Scientist: A tryptophan sits on a loop of our target, with a phenylalanine close by on either side. The protein is phosphinothricin acetyltransferase from an Anaerolineae bacterium, and the binder is a nanobody.

The target sequence: MTAAEQHSFSLQAQVRFRTAIREDLPKLEWGGEYLHFRRVFQRTYEEQIAGDRLMLVADFNGFPIGQIFIQLQSLDRMFWDFRKRGYFYSLRVMEPFRGLGLGTALLEEAESILQERNYHMVTIAAAKENARARRLYERCGYRVVSEDAGRWSYIDHEGVTRYVHEPCWILEKNLRPPR

The starting nanobody: EVQLLESGGGLVQAGDSLRLSCAASGRTDRIVVMGWFRQAPGKEREFVAAIKWSSGSTYYADSVKGRFTISRDNAKNTVYLQMNSLKPEDTAIYYCAAARASDYYDTPIQYYKIYWGQGTQVTVSS

Backbone model:
């Protein structure tokens, strides 16, 4: 028996995966950490209503503690085959809830949604500086197939265009592998 | 957005030719590829042919190579499918498709939105 004795208790928590509702949008700013994405969230939600995107959230007691967004109509690299391809982006887990497998669970739920909709392939990007994300995706069956300069932009909460340059790996997964 | 209007379908005999047209209107300024798909009753929609808008490079399904030719008229934002030596198995609804690059780069990689026409029926009798 070690000299130290610990006092502990177990806490059961249930996390529910669902698509976002309008009331989630201010909450996804996570206390201001993502204030600059306010208009991005609003635009993404509008495109969810239109059927072009999905905002999947991990709901803890009515609060979204994690997210992954899905572009439902995307053609990348394999343009001439016009296969149904999904694109995952904005995978985030609120800092206190990291390291519990929630990122993997969000990714797997998003894949299940695409599989139910008969998607063949899905793409995700991993910043080259974020080796942890790349390892997560590779463990989930994604393979690096190319790279991208990661140049993109958004309109922030004040209406200012912001530019991002984040070199990344492009990974793909076949959702309907051959037998 | 982008509207696609197909024309040129009809009923023909095996061995005949047809020419399909698809005119794009609306926000056509960032279309990168147009093409044709077809769907026979009870089957999934399948690729037929595509043409890259800027380069003119063409792509064909194996089942139509040598018989079908895709072409474009950039001034009219129109793509054509010349279908020669038609067979009964070519019977399907033919859909025009266009991919347009997004005006917004609000995702980490570029994506293209696909627009579909309403389709035009081609029937090839034996």
């Amino acid at each position: 028996m070690t000299a130290a004795e610990q006092h502990s208790f177990s806490l059961q928590a249930q996390v529910r995966f669902r698509t976002a509702i309008r009331e989630d949008l201010p909450k996804l700013e996570w206390g201001g950490e993502y204030l600059h994405f306010r208009r991005v969230f609003q635009r993404t939600y509008e495109e969810q209503i239109a059927g072009d995107r999905l905002m999947l959230v991990a709901d803890f007691n009515g609060f979204p503690i994690g997210q992954i967004f899905i572009q439902l109509q995307s053609l990348d690299r394999m343009f001439w085959d016009f296969r149904k391809r999904g694109y995952f982006y904005s995978l985030r887990v609120m800092e206190p809830f990291r390291g519990l497998g929630l990122g993997t669970a969000l990714l797997e739920e998003a894949e299940s949604i695409l599989q139910e909709r008969n998607y063949h392939m899905v793409t995700i990007a991993a910043a080259k500086e974020n080796a942890r994300a790349r390892r997560l995706y590779e463990r989930c069956g994604y393979r690096v197939v190319s790279e991208d300069a990661g140049r993109w932009s958004y309109i922030d909460h004040e209406g200012v265009t912001r530019y991002v340059h984040e070199p990344c790996w492009i990974l793909e997964k076949n959702l309907r592998p051959p037998r | 957005e982008v509207q696609l209007l197909e024309s040129g379908g009809g009923l023909v005999q095996a061995g005949d030719s047809l020419r399909l047209s698809c005119a794009a209107s609306g926000r056509t300024d960032r279309i990168v590829v147009m093409g044709w798909f077809r769907q026979a009753p009870g089957k999934e929609r399948e690729f037929v042919a595509a043409i890259k808008w800027s380069s003119g490079s063409t792509y064909y399904a194996d089942s139509v190579k040598g018989r079908f030719t895709i072409s474009r008229d950039n001034a009219k934002n129109t793509v054509y499918l010349q279908m020669n030596s038609l067979k009964p198995e070519d019977t399907a609804i033919y859909y025009c498709a266009a991919a347009r690059a997004s005006d917004y780069y609000d995702t980490p990689i570029q994506y293209y939105k696909i627009y579909w026409g309403q389709g035009t029926q081609v029937t090839v009798s034996s």

How do they meet?

Colleague: Every structure and outcome here comes from computation rather than measurement. Numbering is sequential along each chain, not by an antibody scheme. That tryptophan is target W80, and with F79 and F82 it forms an aromatic patch against the nanobody's framework and CDR loops. CDR3 also reaches the target's strands and its charged R43, D52 and R53.

Scientist: What happens with D106N and Y112L together in CDR3?

Colleague: The mutant scores below the start. Binder D106 originally forms salt bridges with target R43 and R53, while binder Y112 rests against target L75 and F79. The mutant has no reliable modelled placement, so contacts cannot explain the drop.

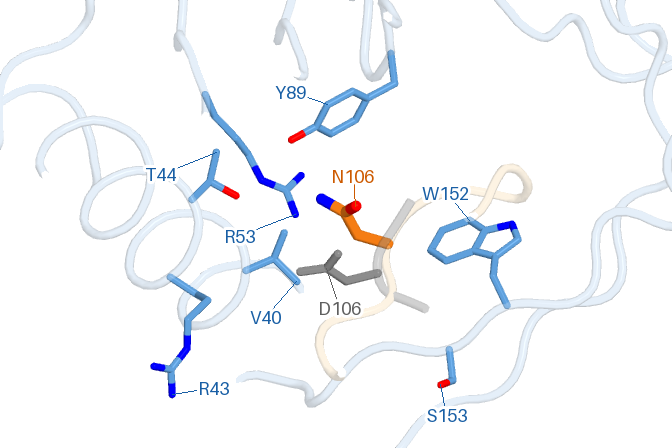
D106N near target R43 and R53, with the old side chain gray, the new one orange and target residues blue. Throughout, dashed lines are the polar contacts of just the one model drawn; the text goes by what most predictions agree on, which may be fewer bonds.

Scientist: And Y105K with Y111S, in the same loop?

Colleague: This pair scores far above the start and becomes the best design so far. Binder position 105 trades packing against target W152 for a hydrogen bond to the target R151 backbone. Binder position 111 loses its hydrogen bond to target R53 but still touches Q71. New hydrogen bonds link the backbones of binder I109, Q110 and Y112 to target Q71, L75 and Q73, respectively. A small serine may let the loop settle closer, though neither swap can take sole credit.

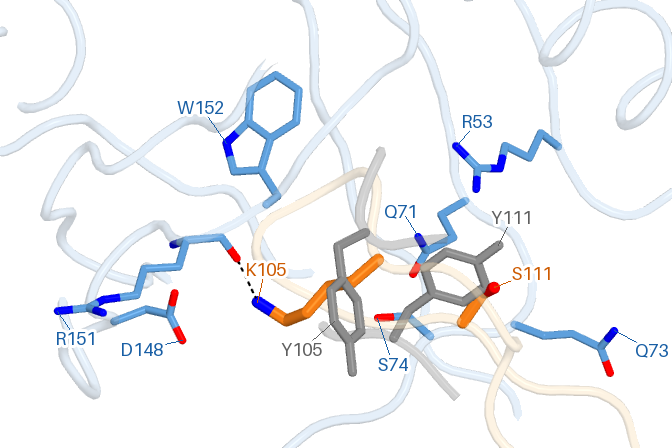
Y111S and Y105K with target R53, Q71, R151 and W152.

Scientist: What about K105Y with S111F?

Colleague: That scores far below the best design so far. Binder Y105 regains target W152 but gives up the bond to R151. Binder F111 lies against target Q71 and Y87, while hydrogen bonds from binder T107, I109 and Q110 disappear. The rings may keep the loop from seating, but their effects cannot be separated.

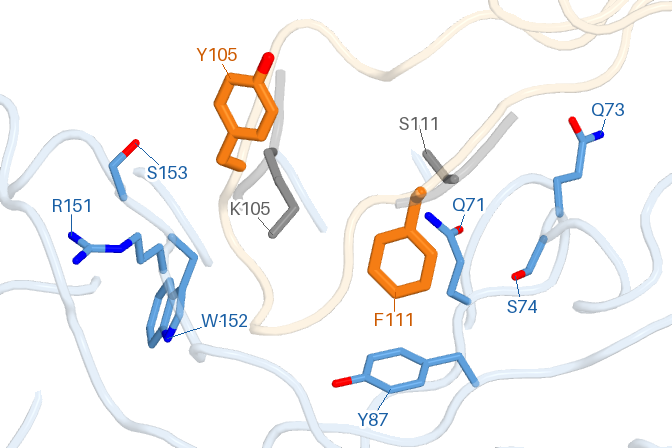
S111F and K105Y with target Q71, Y87, R151 and W152.

Scientist: How does Y112F fare?

Colleague: It scores level with the best design so far, so tyrosine stays. Either residue contacts target Q73, S74, L75 and F79 and makes a backbone hydrogen bond with Q73. The hydroxyl seems to contribute little.

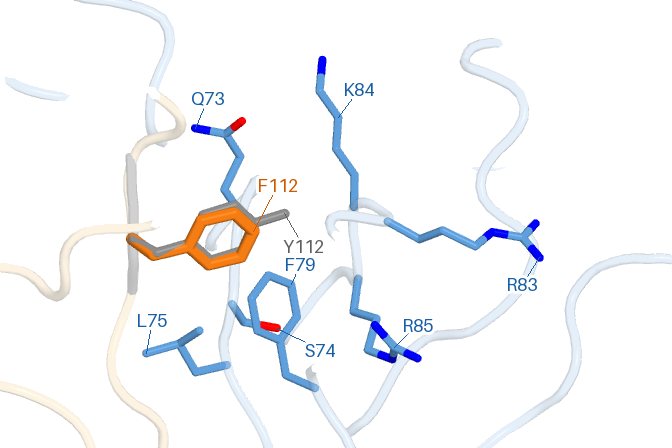
Y112F beside target Q73, S74, L75 and F79.

Scientist: And A97M, at the base of CDR3?

Colleague: It scores below the best design so far. The alanine sits against target F82, whereas methionine finds no lasting target contact. Binder V33 loses target F82, binder F47 shifts from target W80 to F82, and binder Q110 loses its backbone bond. A salt bridge appears between binder E44 and target R176, but the longer side chain probably disturbs the fit around the aromatic patch.

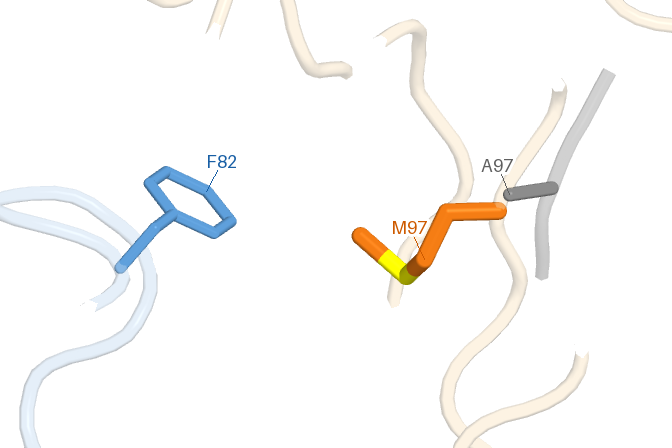
A97M beside target F82.

Scientist: What does A50S do in the binder's CDR2?

Colleague: This mutant scores below the best design so far. Alanine only grazes target W80 and F82, and serine adds a hydrogen bond to the W80 backbone. The contacts alone don't explain the drop. Perhaps stripping water from a hydroxyl beside those rings costs more than the bond returns.

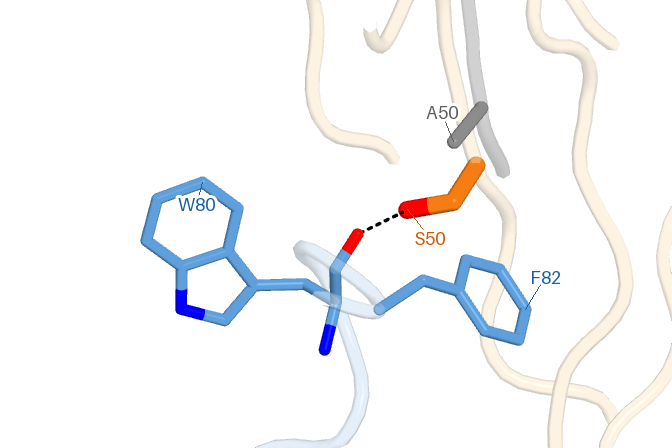
Binder A50S with target W80 and F82.

Scientist: Suppose CDR3 gets A101N and S111A?

Colleague: Together they score below the best design so far. Binder position 101 loses its faint contact with target L75, and binder A111 only brushes target Q71, where serine packs. The backbone bonds from binder Q110 and Y112 to target L75 and Q73 also go. Smallness alone may not suffice at 111, although either swap could be responsible.

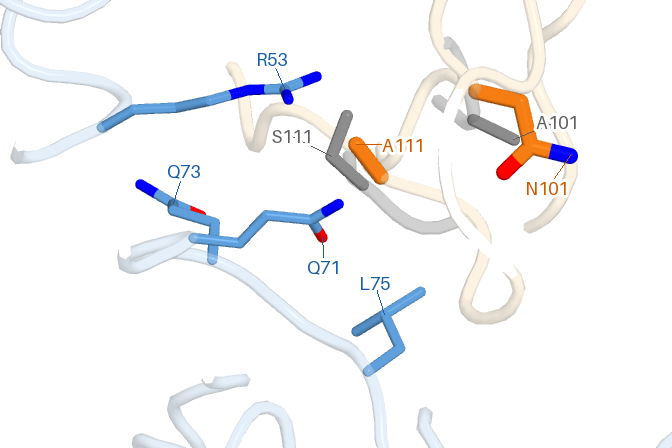
S111A and A101N with target R53, Q71, Q73 and L75.

Scientist: What about Y112L by itself?

Colleague: It scores above the best design so far and is carried forward, joining Y105K and Y111S. Leucine keeps the backbone bond with target Q73 and the packing against Q73, S74, L75 and F79. Next door, binder K113 gains packing against target D52, and binder I114 against target Q73. A more compact hydrophobic side chain may let its neighbours approach.

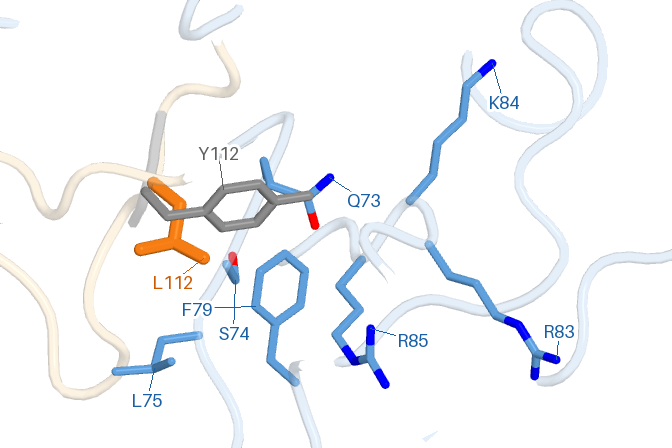
Y112L beside target Q73, S74, L75 and F79.

Scientist: And V33S in CDR1, with K113L in CDR3?

Colleague: That mutant scores far below the best design so far. Binder V33 touches target F79, W80 and F82, but serine reaches only F82. Binder L113 still touches target D52 but cannot form lysine's salt bridge. Binder K52 also loses its hydrogen bond to the target R77 backbone. Lost packing and lost charge pairing could both contribute.

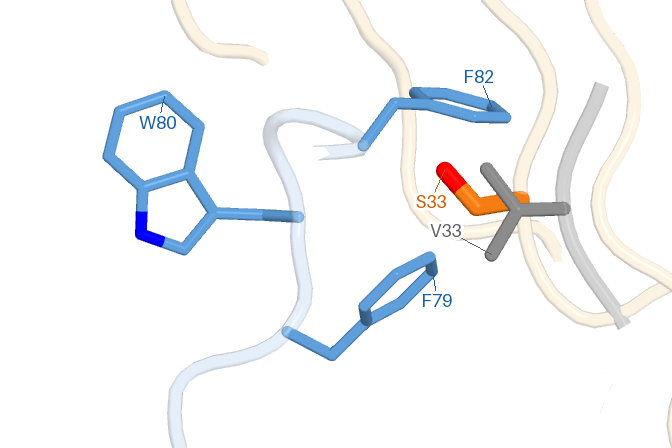
V33S with target F79, W80 and F82.

Scientist: How does K105Q compare?

Colleague: Glutamine scores below lysine. The backbone pairing with target S153 survives, but the hydrogen bond to the target R151 backbone does not. Lysine's reach and charged tip probably suit that backbone oxygen, since tyrosine misses the bond too.

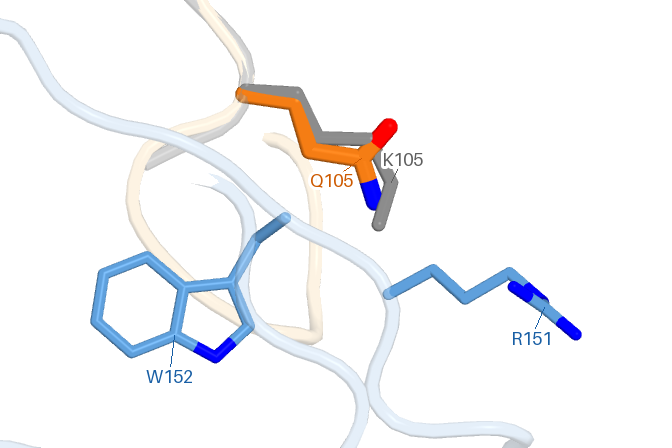
K105Q near target R151 and W152.

Scientist: What comes of L112N?

Colleague: It scores below the best design so far. Asparagine adds hydrogen bonds to target Q73 and the S74 backbone but loses leucine's contact with target F79. Binder K113 also loses its packing and salt bridge with target D52. Tyrosine, phenylalanine and leucine all reach F79, suggesting that nonpolar surface matters more here than extra hydrogen bonds.

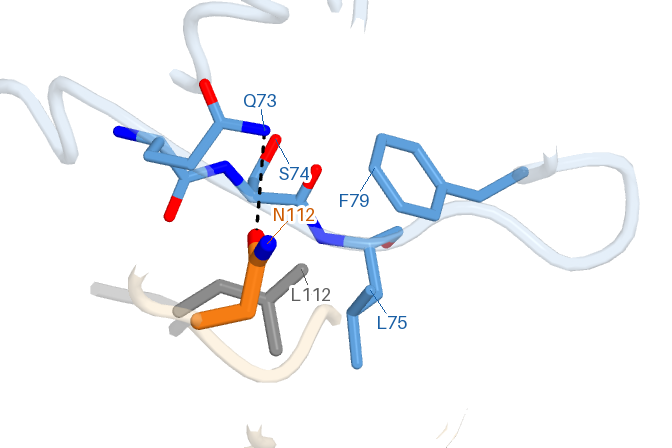
L112N with target Q73, S74, L75 and F79.

Scientist: And V32F in CDR1?

Colleague: It scores about the same as the best design so far, and valine stays. Valine just skims target L75, while phenylalanine lies against both L75 and F79. Elsewhere, binder Y104 gains a hydrogen bond to target E47, and binder K52 comes away from target W80. The gains and the loss may cancel.

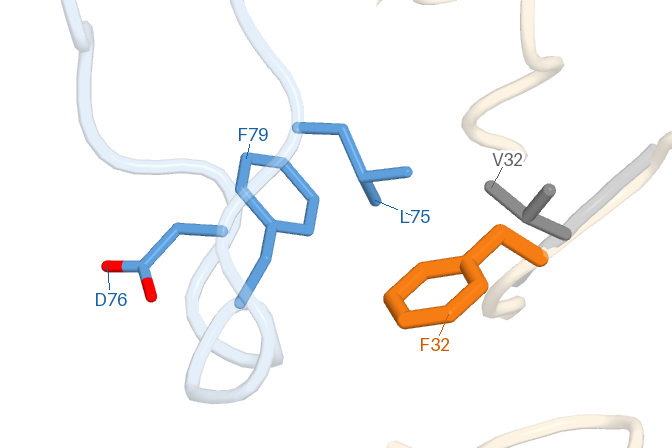
V32F beside target L75 and F79.

Scientist: What does K113V do?

Colleague: This swap scores far below the best design so far. Valine still touches target D52, but the salt bridge is gone, and a new hydrogen bond from binder S111 to target R53 does not make up for it. Leucine loses the same bridge in the earlier pair, so positive charge appears to be what this position needs.

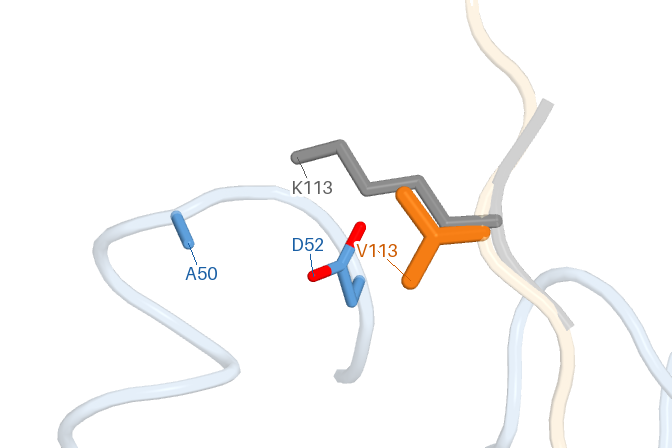
K113V near target A50 and D52.

Scientist: How about A98P with S111T, both in CDR3?

Colleague: The pair scores far below the best design so far. Beforehand, binder A98 lightly touches target F82 and binder S111 rests on target Q71. Afterwards, the placement is too uncertain to read contacts. Proline restricts the backbone and threonine adds a branch, so either might distort the loop.

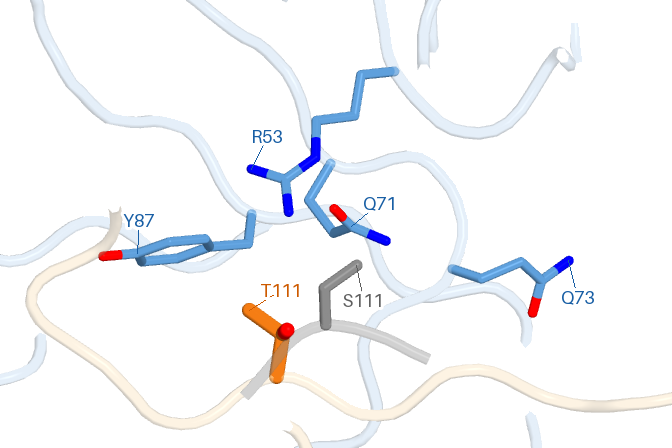
S111T with target R53, Q71, Q73 and Y87.

Scientist: And D106N by itself?

Colleague: It scores above the best design so far and is kept. Binder D106 has a salt bridge with target R53 but also lies near the negative target E47. Neutral asparagine holds R53 through a hydrogen bond, probably while relieving that repulsion. This mutant now contains both D106N and Y112L, which together score below the start when Y105K and Y111S are absent. Their value evidently depends on the surrounding loop.

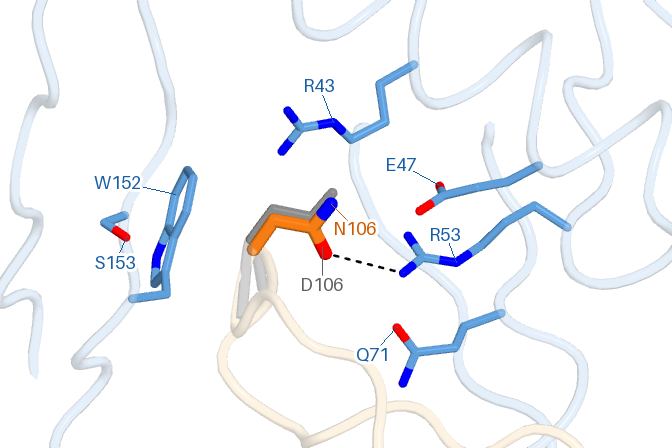
D106N with target R43, E47 and R53.

Scientist: What happens with V33D?

Colleague: Aspartate scores far below valine. Of target F79, W80 and F82, it keeps only F79. Binder A97 also loses target F82, binder L112 loses target F79, and binder K52 loses its bond to target R77. As with serine, a polar side chain seems ill suited to these rings, and burying a charge is especially costly.

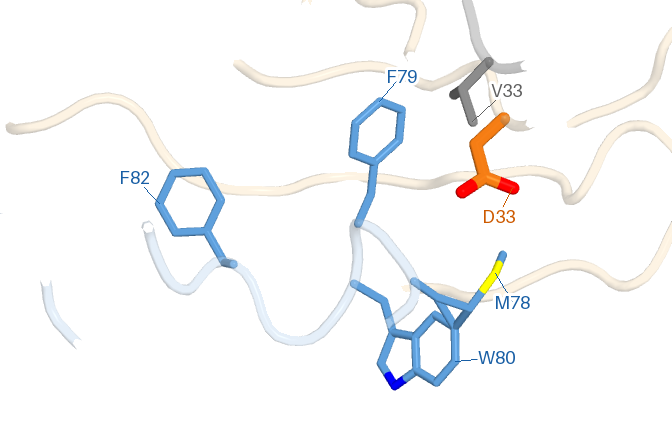
V33D with target F79, W80 and F82.

Scientist: And G35L in CDR1, with T107V in CDR3?

Colleague: This mutant scores far below the best design so far. Binder G35 sits at the edge of contact with target F82, while binder T107 hydrogen-bonds to target Q71 and lies against Y87 and Y89. No dependable arrangement emerges after the swaps, so the cause is unresolved. Leucine may crowd F82, and valine lacks threonine's hydroxyl.

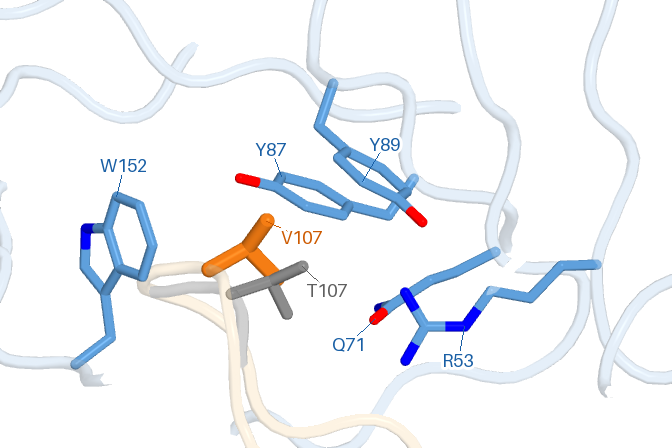
T107V near target Q71, Y87 and Y89.

Scientist: Which design is best overall?

Colleague: The one carrying Y105K, D106N, Y111S and Y112L. It scores far above the start, and its interface is predicted with confidence.

Its sequence: EVQLLESGGGLVQAGDSLRLSCAASGRTDRIVVMGWFRQAPGKEREFVAAIKWSSGSTYYADSVKGRFTISRDNAKNTVYLQMNSLKPEDTAIYYCAAARASDYKNTPIQSLKIYWGQGTQVTVSS

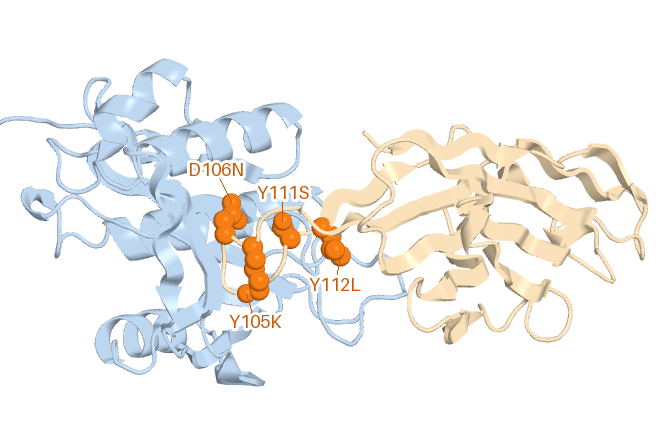
The final complex, with the target pale blue, the binder pale orange and the side chains of Y105K, D106N, Y111S and Y112L as orange spheres.

Scientist: So what does this target want from a binder?

Colleague: The predictions favor a close nonpolar fit around target F79, W80 and F82, supplied by binder V33, F37, F47, Y59 and a small A97. They also favor a CDR3 whose backbone hydrogen-bonds to target Q71, Q73, L75 and S153, with binder T107, P108 and I109 covering target Y87, Y89, W152 and I170.

Within that binder loop, they prefer lysine at 105 to reach the target R151 backbone, neutral asparagine at 106 near target E47 and R53, compact hydrophobic leucine at 112, and lysine at 113 opposite target D52. Serine looks best at 111, though that position only ever changes in paired swaps.

They argue against polar residues at binder positions 33, 50 and 112, extra bulk at 97 and probably 111, and losing the charge at 113. An added hydrogen bond is not expected to improve binding when it comes at the cost of packing against the aromatic patch or the salt bridge to target D52.